Antibody Fv design against a CS domain-containing protein

The target is a CS domain-containing protein from Cladocopium goreaui.

Target sequence: MRTEVFVPITDDVQAKDVTVDIRRSHLSVRVKDQLPLEGQLWKDIRADESGWLIDKEANQRCIIVTLIKRDAGRL

Starting Fv, numbered sequentially along each chain: VH: QVQLQQSGAELMKPGASVKISCKATGYNFRSFYMEWVKQRPGHGLEWIGEIIPRSGSTNYNEKFKGKATFTADTSSNTAYMQLSSLTSEDSAVYYCARNYQGGVGGMDYWGQGTSVTVSS VL: DIKMTQSPSSMYASLGERVTITCKASQDVYNFVSWFQQKPGKSPKTLIYRSKNLADGVPSRFSGSGSGQDYSLTISSLEYEDMGIYYCLQSINKPYTFGSGTKLEIK

Co-folded model of the target and the binder:
């Protein structure tokens, strides 16, 4: 199961200005010197299958972070 | 395990077109850029361009505009590159590669390569 | 376009030697430099990303360093399996550009 997180950005923001730290239970998104998103995830994720990109969503440039949830069932 | 499996070698006549596939497994295909790279003996490695599979958005190296066309099929997790109007200069090994950091990261996983040979 | 000037173009080295390969960018690339190894008949394998970070499964004898325009790949103690062609890549600006390669041969 996947979750997408959208962080709106202005047109002058390029991928080189962005740092996304995806960890098992933590996510941060830094844009230049600002940290518009940071927090503990309440479900563990598979960091090696998770990723990010910059694209348009509803005609708005966004950082789009895709988080792949870890199966917390029997294992 | 992340794996990129490319289509097999192609022997082509000048002026023809060829379409190379790159099937992705082991990760969320939509979430990463797919890069395309050309390798000719004596010419090293050249970046052809990239595609964002979720939207189909592309960026091409100016040298390859009009030569290469990228598409992606998210239902089959497969990226494609079409090369048109083939010449001997298009004889090369072509790679797909995943870009892990929003388009500016390095390429972390590579396909096995597809050899294209254009006979004269 | 950013030019990546890689040197040397080829070299011979002995087992156990410390080997350094350099890339100089035509402008600042802010550590967005990767290093690849390619063995004959094989696809490239990523060794280093973001100038200094070792990719998964790569031996610790490989390391990367640099900043600004000047970057290097070091093999602390050369092993036979390290023979091949090494490439750098800048990925700060499009088009992404590779160095011309360094052929590393074992004496």
């Amino acid at each position: 199961m996947r979750t997408e997180v959208f962080v709106p950005i202005t047109d002058d923001v390029q991928a080189k200005d962005v740092t996304v730290d995806i960890r098992r239970s933590h996510l941060s998104v830094r844009v230049k010197d600002q940290l518009p998103l940071e927090g503990q995830l309440w479900k563990d994720i598979r960091a090696d299958e998770s990723g990010w990109l910059i694209d348009k969503e509803a005609n708005q440039r966004c950082i789009i972070v895709t988080l792949i949830k870890r199966d917390a069932g029997r294992l | 395990q992340v794996q990129l499996q490319q289509s097999g070698a192609e022997l082509m006549k000048p002026g023809a077109s060829v379409k190379i596939s790159c099937k992705a497994t082991g990760y969320n295909f939509r979430s990463f850029y797919m890069e395309w790279v050309k390798q000719r003996p004596g010419h090293g490695l050249e970046w052809i361009g990239e595609i964002i599979p979720r939207s189909g958005s592309t960026n091409y190296n100016e040298k390859f505009k009009g030569k290469a066309t990228f598409t992606a099929d998210t239902s089959s997790n497969t990226a494609y590159m079409q090369l048109s109007s083939l010449t001997s200069e298009d004889s090369a090994v072509y790679y797909c590669a995943r870009n892990y950091q929003g388009g500016v990261g390095g390429m972390d996983y590579w396909g096995q390569g597809t050899s294209v040979t254009v006979s004269s | 376009d950013i030019k990546m000037t890689q040197s040397p173009s080829s070299m011979y080295a002995s087992l156990g030697e410390r080997v350094t390969i350099t890339c100089k960018a035509s402008q600042d690339v802010y550590n967005f430099v990767s290093w690849f190894q390619q063995k004959p008949g094989k696809s490239p394998k990523t060794l280093i990303y973001r100038s200094k970070n070792l990719a998964d499964g790569v031996p610790s004898r490989f390391s990367g360093s640099g900043s600004g325009q000047d970057y290097s790949l070091t093999i602390s103690s050369l092993e036979y399996e390290d023979m091949g062609i090494y490439y750098c890549l800048q990925s700060i600006n499009k088009p992404y550009t590779f160095g011309s390669g360094t052929k590393l041969e074992i004496k």

All structures and binding effects described here are computed estimates, and only experiments could confirm them.

1. The edit is heavy-chain S55K, in CDR-H2, and predicted binding is reduced. In the parent sequence, the serine forms a hydrogen bond with target D55, on a β-strand. Lysine might seem a natural partner for an aspartate, but the variant cannot be placed reliably on the target. A likely reading is that the site suits a short hydrogen-bond donor better than a long, flexible cation. The serine stays.

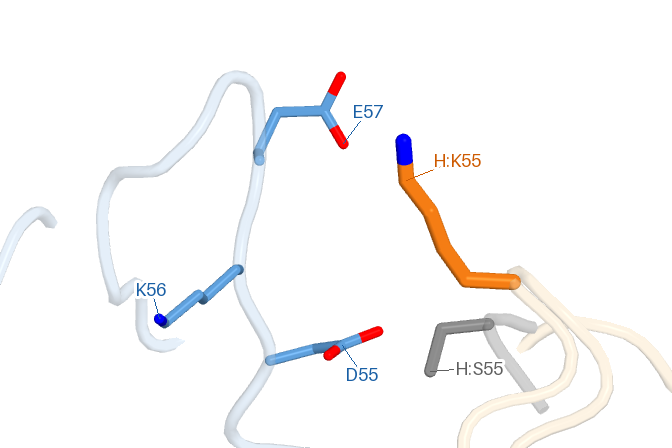
Heavy-chain S55K near target D55, K56 and E57, with the old side chain in gray, the new one in orange and target residues in blue. Only one of the repeated predictions is pictured each time, with dashes for its possible hydrogen bonds; the text goes by what most predictions agree on, which may be fewer bonds.

2. Heavy-chain G102D, in CDR-H3, ranks worse than the parent sequence. The glycine lies in light contact with target A15, W52 and L53, and with aspartate in its place the binding arrangement becomes uncertain. These neighbors are largely nonpolar and offer a carboxylate little compensation for the water it would shed. The loop may also need the small size or backbone freedom of glycine, which is retained.

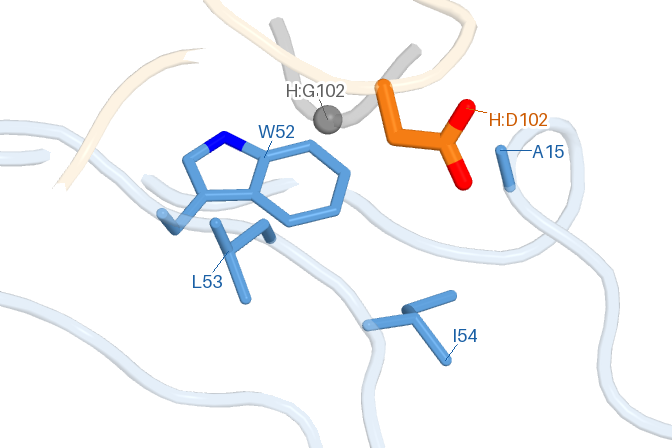
Heavy-chain G102D with target A15, W52, L53 and I54.

3. With heavy-chain Y100K, also in CDR-H3, predicted binding is improved. The tyrosine has no consistent partner on the target. The lysine makes a hydrogen bond to the backbone of target A47, in a helical segment, and its own main chain bonds to that of target W52. Elsewhere, heavy-chain I52 loses its contact with target L53. An ammonium group is a good donor for an exposed carbonyl, and the two new bonds plausibly anchor the loop well enough to outweigh that loss. This variant becomes the parent sequence.

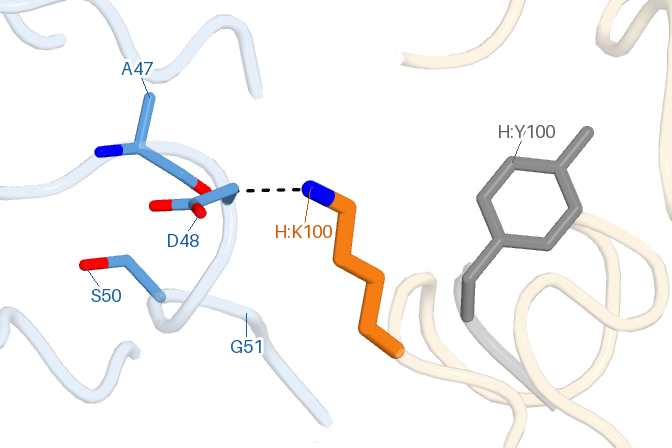
Heavy-chain Y100K with target A47, D48, S50 and G51.

4. Heavy-chain S31N, in CDR-H1, leaves predicted binding essentially unchanged. The serine rests against target T66 and hydrogen-bonds to it. The longer asparagine bonds to target E4 instead, while heavy-chain R54 gains a contact with target L53. One polar interaction appears to have been traded for another without net benefit, and the edit is not carried forward.

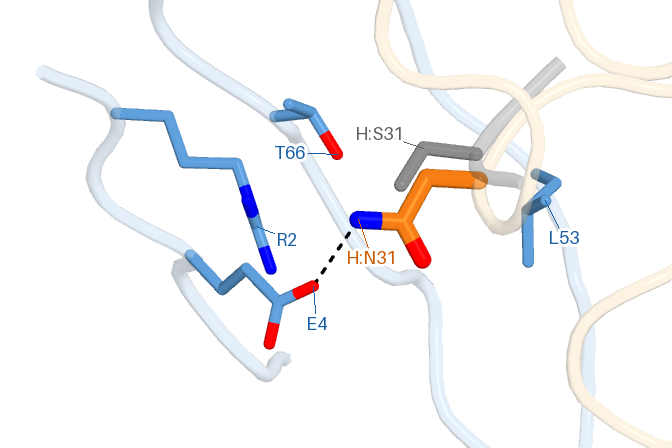
Heavy-chain S31N with target R2, E4, L53 and T66.

5. The variant carrying heavy-chain R30K, in CDR-H1, is inferior by the score. The arginine sits close to the like charge of target R2, but it also forms a salt bridge with target E4. Lysine keeps the unfavorable neighbor and loses the bridge. The broad guanidinium group, with its dispersed charge, may suit this mixed patch better than a compact ammonium group does. Arginine is kept.

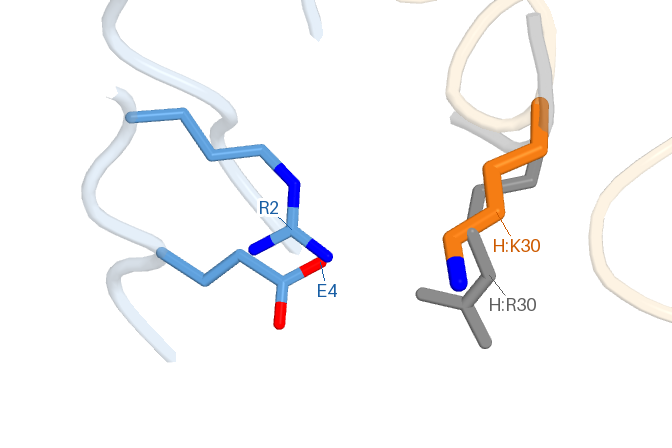
Heavy-chain R30K beside target R2 and E4.

6. Heavy-chain R54I, in CDR-H2, is predicted to be very harmful. The arginine forms salt bridges with target D55 and E57, donates a hydrogen bond to the backbone of target K56 and lies against target I64. The isoleucine variant has no well-defined position on the target. A short, branched hydrocarbon can supply none of those polar interactions, so the edit probably removes a principal anchor. The parent sequence stands.

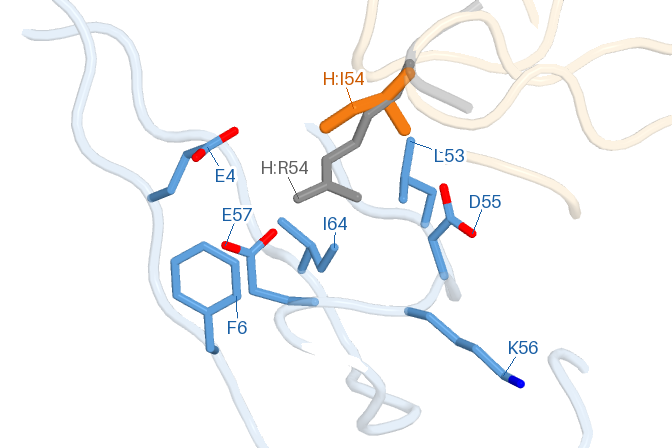
Heavy-chain R54I, with the variant laid onto the earlier design's pose, among target E4, L53, D55, K56, E57 and I64.

7. Predicted binding is reduced by heavy-chain Y33G, in CDR-H1. The tyrosine lies against target L53, and without it the model no longer settles on a dependable complex. Glycine removes the whole side chain, which presumably uncovers the leucine and may loosen the loop as well. Tyrosine remains.

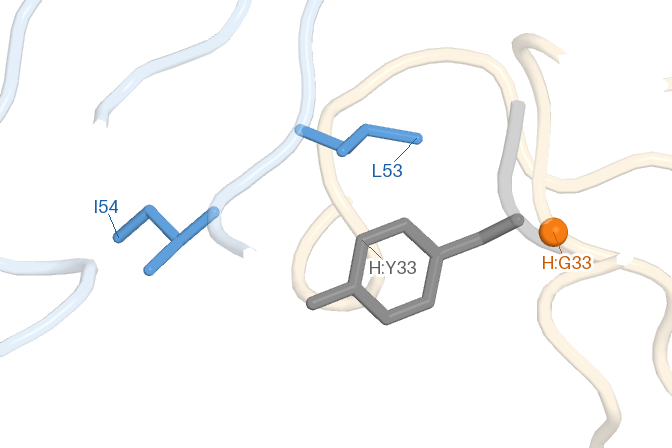
Heavy-chain Y33G with target L53 and I54.

8. Heavy-chain Q101N, in CDR-H3, ranks far better than the parent sequence. Both glutamine and asparagine only graze target W52, so the residue's own contacts do not explain the result. The visible differences are in CDR-H2, where heavy-chain I52 and R54 both gain contacts with target L53. Shortening the amide side chain by one methylene may let the loops sit more closely against the target strand. The new parent sequence carries heavy-chain Y100K and Q101N.

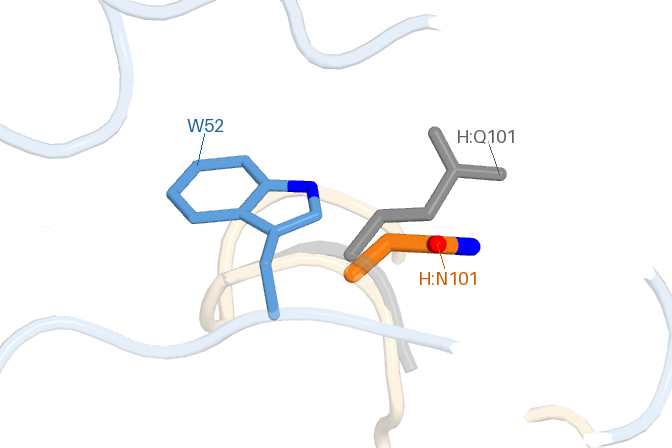
Heavy-chain Q101N beside target W52.

9. Heavy-chain R30K, now made in this parent sequence, strongly reduces predicted binding. Here the arginine shows no salt bridge with target E4, and both residues simply lie near the positive charge of target R2. The lost bridge of variant 5 therefore cannot be the whole explanation. Arginine is preferred in both backgrounds, perhaps for its shape or more diffuse charge, although the contacts do not establish why. The edit is discarded.

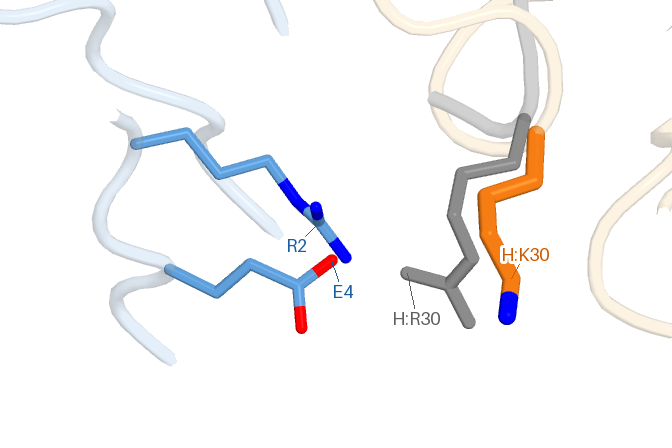
Heavy-chain R30K with target R2 and E4.

10. In the same background, heavy-chain S31N ranks worse. The asparagine preserves the serine's hydrogen bond and close contact with target T66 and adds a bond to target E4. In CDR-H3, however, heavy-chain V104 loses contact with target K16. The larger residue may shift the Fv slightly, so that a local gain is paid for elsewhere. As in variant 4, reaching target E4 from this position brings no advantage, and serine stays.

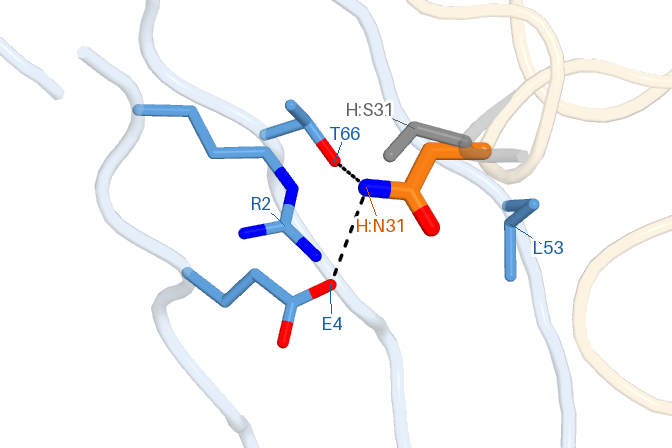
Heavy-chain S31N among target R2, E4, L53 and T66.

11. The charge-conserving edit heavy-chain R54K is markedly inferior by the score. The arginine touches target L53 and I64, bridges target D55 and E57, and bonds to the backbone of target K56. Lysine replaces all of this with a salt bridge to target E4. Heavy-chain Y33 also loses a hydrogen bond to the backbone of target I54, and heavy-chain V104 leaves target K16. Together with variant 6, this suggests that the site needs the flat guanidinium group, which can donate hydrogen bonds in several directions at once. Arginine is retained.

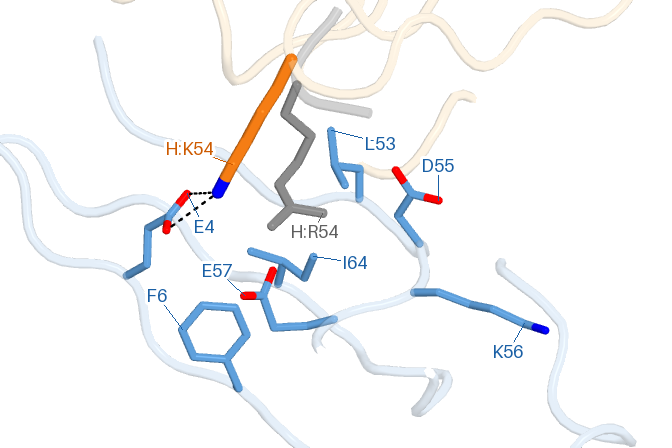
Heavy-chain R54K with target E4, L53, D55, K56, E57 and I64.

12. Heavy-chain Y33A is predicted to be harmful. In this parent sequence the tyrosine both covers target L53 and bonds to the backbone of target I54, whereas alanine only brushes the leucine. The surrounding interface rearranges. Heavy-chain R30 gains contact with target R2, heavy-chain R54 a salt bridge with target E4, and heavy-chain N101 a bond to the backbone of target W52. At the same time, heavy-chain R54 loses target L53, and heavy-chain V104 loses target A15 and K16. The scattered gains apparently cannot replace what the tyrosine holds in place, and the edit is dropped.

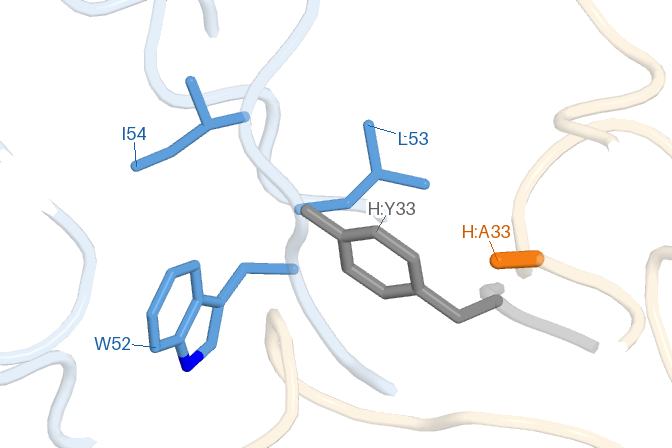
Heavy-chain Y33A with target W52, L53 and I54.

13. For heavy-chain S57R, in CDR-H2, predicted binding is greatly reduced. The serine makes only marginal contact with target D55. Arginine forms a salt bridge with it, but the contact between heavy-chain V104 and target K16 disappears. Since that aspartate is already engaged by heavy-chain R54 and S55, another bulky cation may crowd the site and repel the existing arginine. The parent sequence keeps its serine.

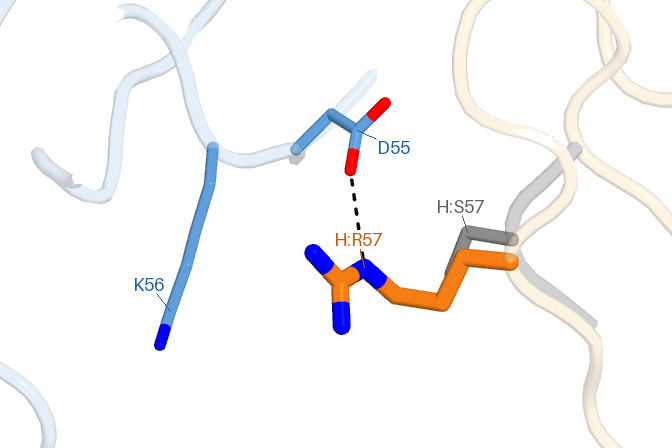
Heavy-chain S57R near target D55 and K56.

14. Heavy-chain Y33F ranks far worse. Phenylalanine maintains the contact with target L53 but lacks the hydroxyl, and the hydrogen bond to the backbone of target I54 is gone. CDR-H2 suffers too: heavy-chain I52 loses contact with target D55, and heavy-chain R54 loses both target L53 and its salt bridge with target D55. The hydroxyl thus seems to help hold neighboring residues in register. Glycine, alanine and phenylalanine all lack it, though it is unclear why the closest analogue costs more than alanine. Tyrosine stays.

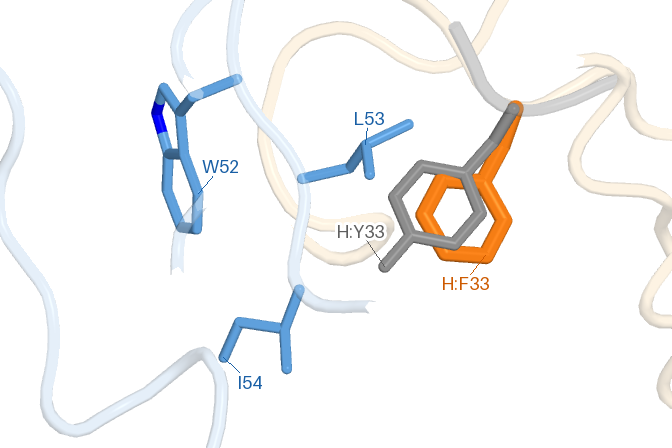
Heavy-chain Y33F with target W52, L53 and I54.

15. Light-chain Y30E, in CDR-L1, is superior by the score. Neither tyrosine nor glutamate makes a persistent contact with the target, so direct interactions do not account for the gain. An effect on loop conformation is possible, as is a long-range attraction to target K16, which touches the nearby light-chain F32, but both are conjecture. The edit joins heavy-chain Y100K and Q101N in the parent sequence.

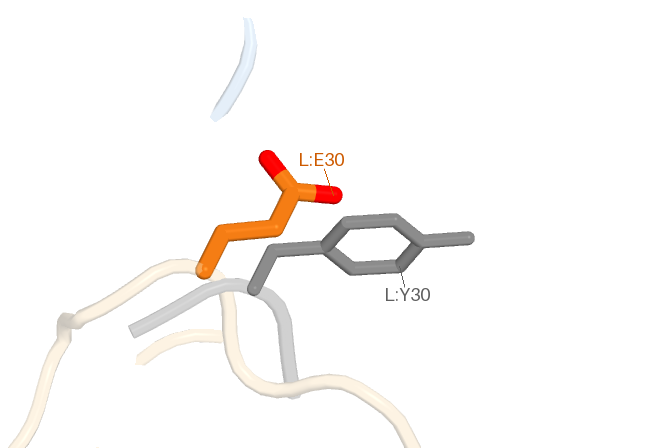
Light-chain Y30E, with no target residue close enough to be drawn.

16. Predicted binding is about the same with light-chain I92V, in CDR-L3. Isoleucine and valine both rest against target K16, presumably along the hydrocarbon part of its side chain. The smaller β-branched residue seems sufficient for this contact. The edit is predicted to be harmless but offers no gain, so isoleucine is kept.

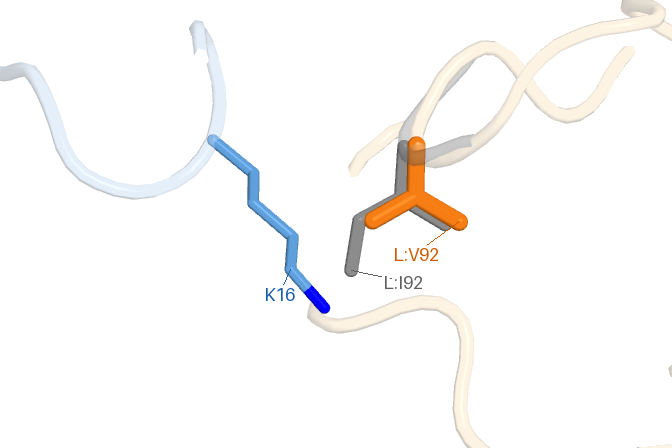
Light-chain I92V beside target K16.

17. The variant with heavy-chain I52N, in CDR-H2, ranks worse. Isoleucine lies against target L53 and D55, while asparagine only hydrogen-bonds to the aspartate. Heavy-chain R54 gains close contact with target D55, and heavy-chain R98 and K100 gain bonds to the backbones of target D48 and A47, respectively. CDR-H1, however, loses its grip at several points: heavy-chain R30 on target E4, heavy-chain F32 on target T66, and heavy-chain Y33 on the backbone of target I54. Nonpolar cover over the leucine is probably worth more here than the added polar bonds, and the edit is not adopted.

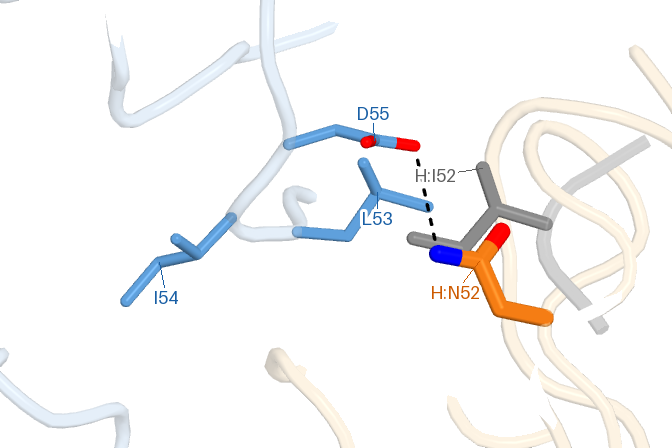
Heavy-chain I52N with target L53, I54 and D55.

The best design overall is variant 15, which combines heavy-chain Y100K, heavy-chain Q101N and light-chain Y30E. It ranks far better than the starting Fv, and its interface is predicted with confidence.

Final sequence: VH: QVQLQQSGAELMKPGASVKISCKATGYNFRSFYMEWVKQRPGHGLEWIGEIIPRSGSTNYNEKFKGKATFTADTSSNTAYMQLSSLTSEDSAVYYCARNKNGGVGGMDYWGQGTSVTVSS VL: DIKMTQSPSSMYASLGERVTITCKASQDVENFVSWFQQKPGKSPKTLIYRSKNLADGVPSRFSGSGSGQDYSLTISSLEYEDMGIYYCLQSINKPYTFGSGTKLEIK

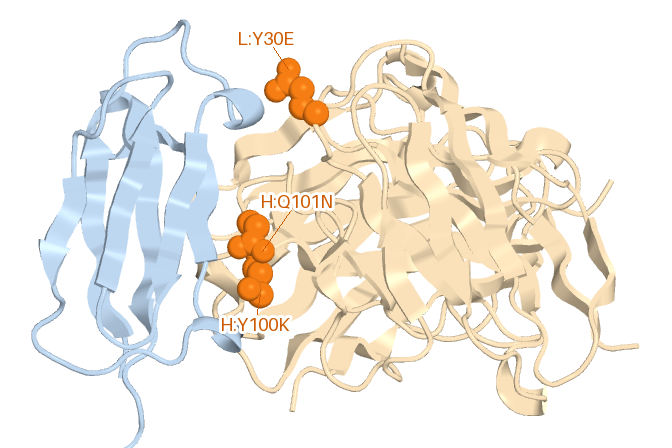
The whole final complex, with the target in pale blue, the binder in pale orange and the side chains that differ from the start as orange spheres.

The predictions favor a binder centered on the target strand from G51 to E57. Heavy-chain position 54 calls for arginine to engage target D55, E57 and the K56 backbone, with small serines at heavy-chain 55 and 57. Target L53 is best covered by nonpolar isoleucine at heavy-chain 52 and by tyrosine at heavy-chain 33, which also bonds to the target I54 backbone. Toward target R2, E4 and T66, arginine is preferred at heavy-chain 30 and serine at heavy-chain 31.

In CDR-H3, the favored run is heavy-chain K100, N101 and G102. In the final model the lysine bonds to the backbone of target S50, and both it and the glycine pair through their main chains with target W52. Target K16 is met by nonpolar side chains: heavy-chain V104, light-chain F32 and either isoleucine or valine at light-chain 92. Glutamate is favored at light-chain 30, for reasons the contacts leave open.

The predictions argue against swapping either heavy-chain R30 or R54 for lysine, removing the hydroxyl of heavy-chain Y33, adding long cations around target D55, or placing a carboxylate at heavy-chain 102. A new hydrogen bond or salt bridge is not expected to help if it displaces the contacts already holding the interface together.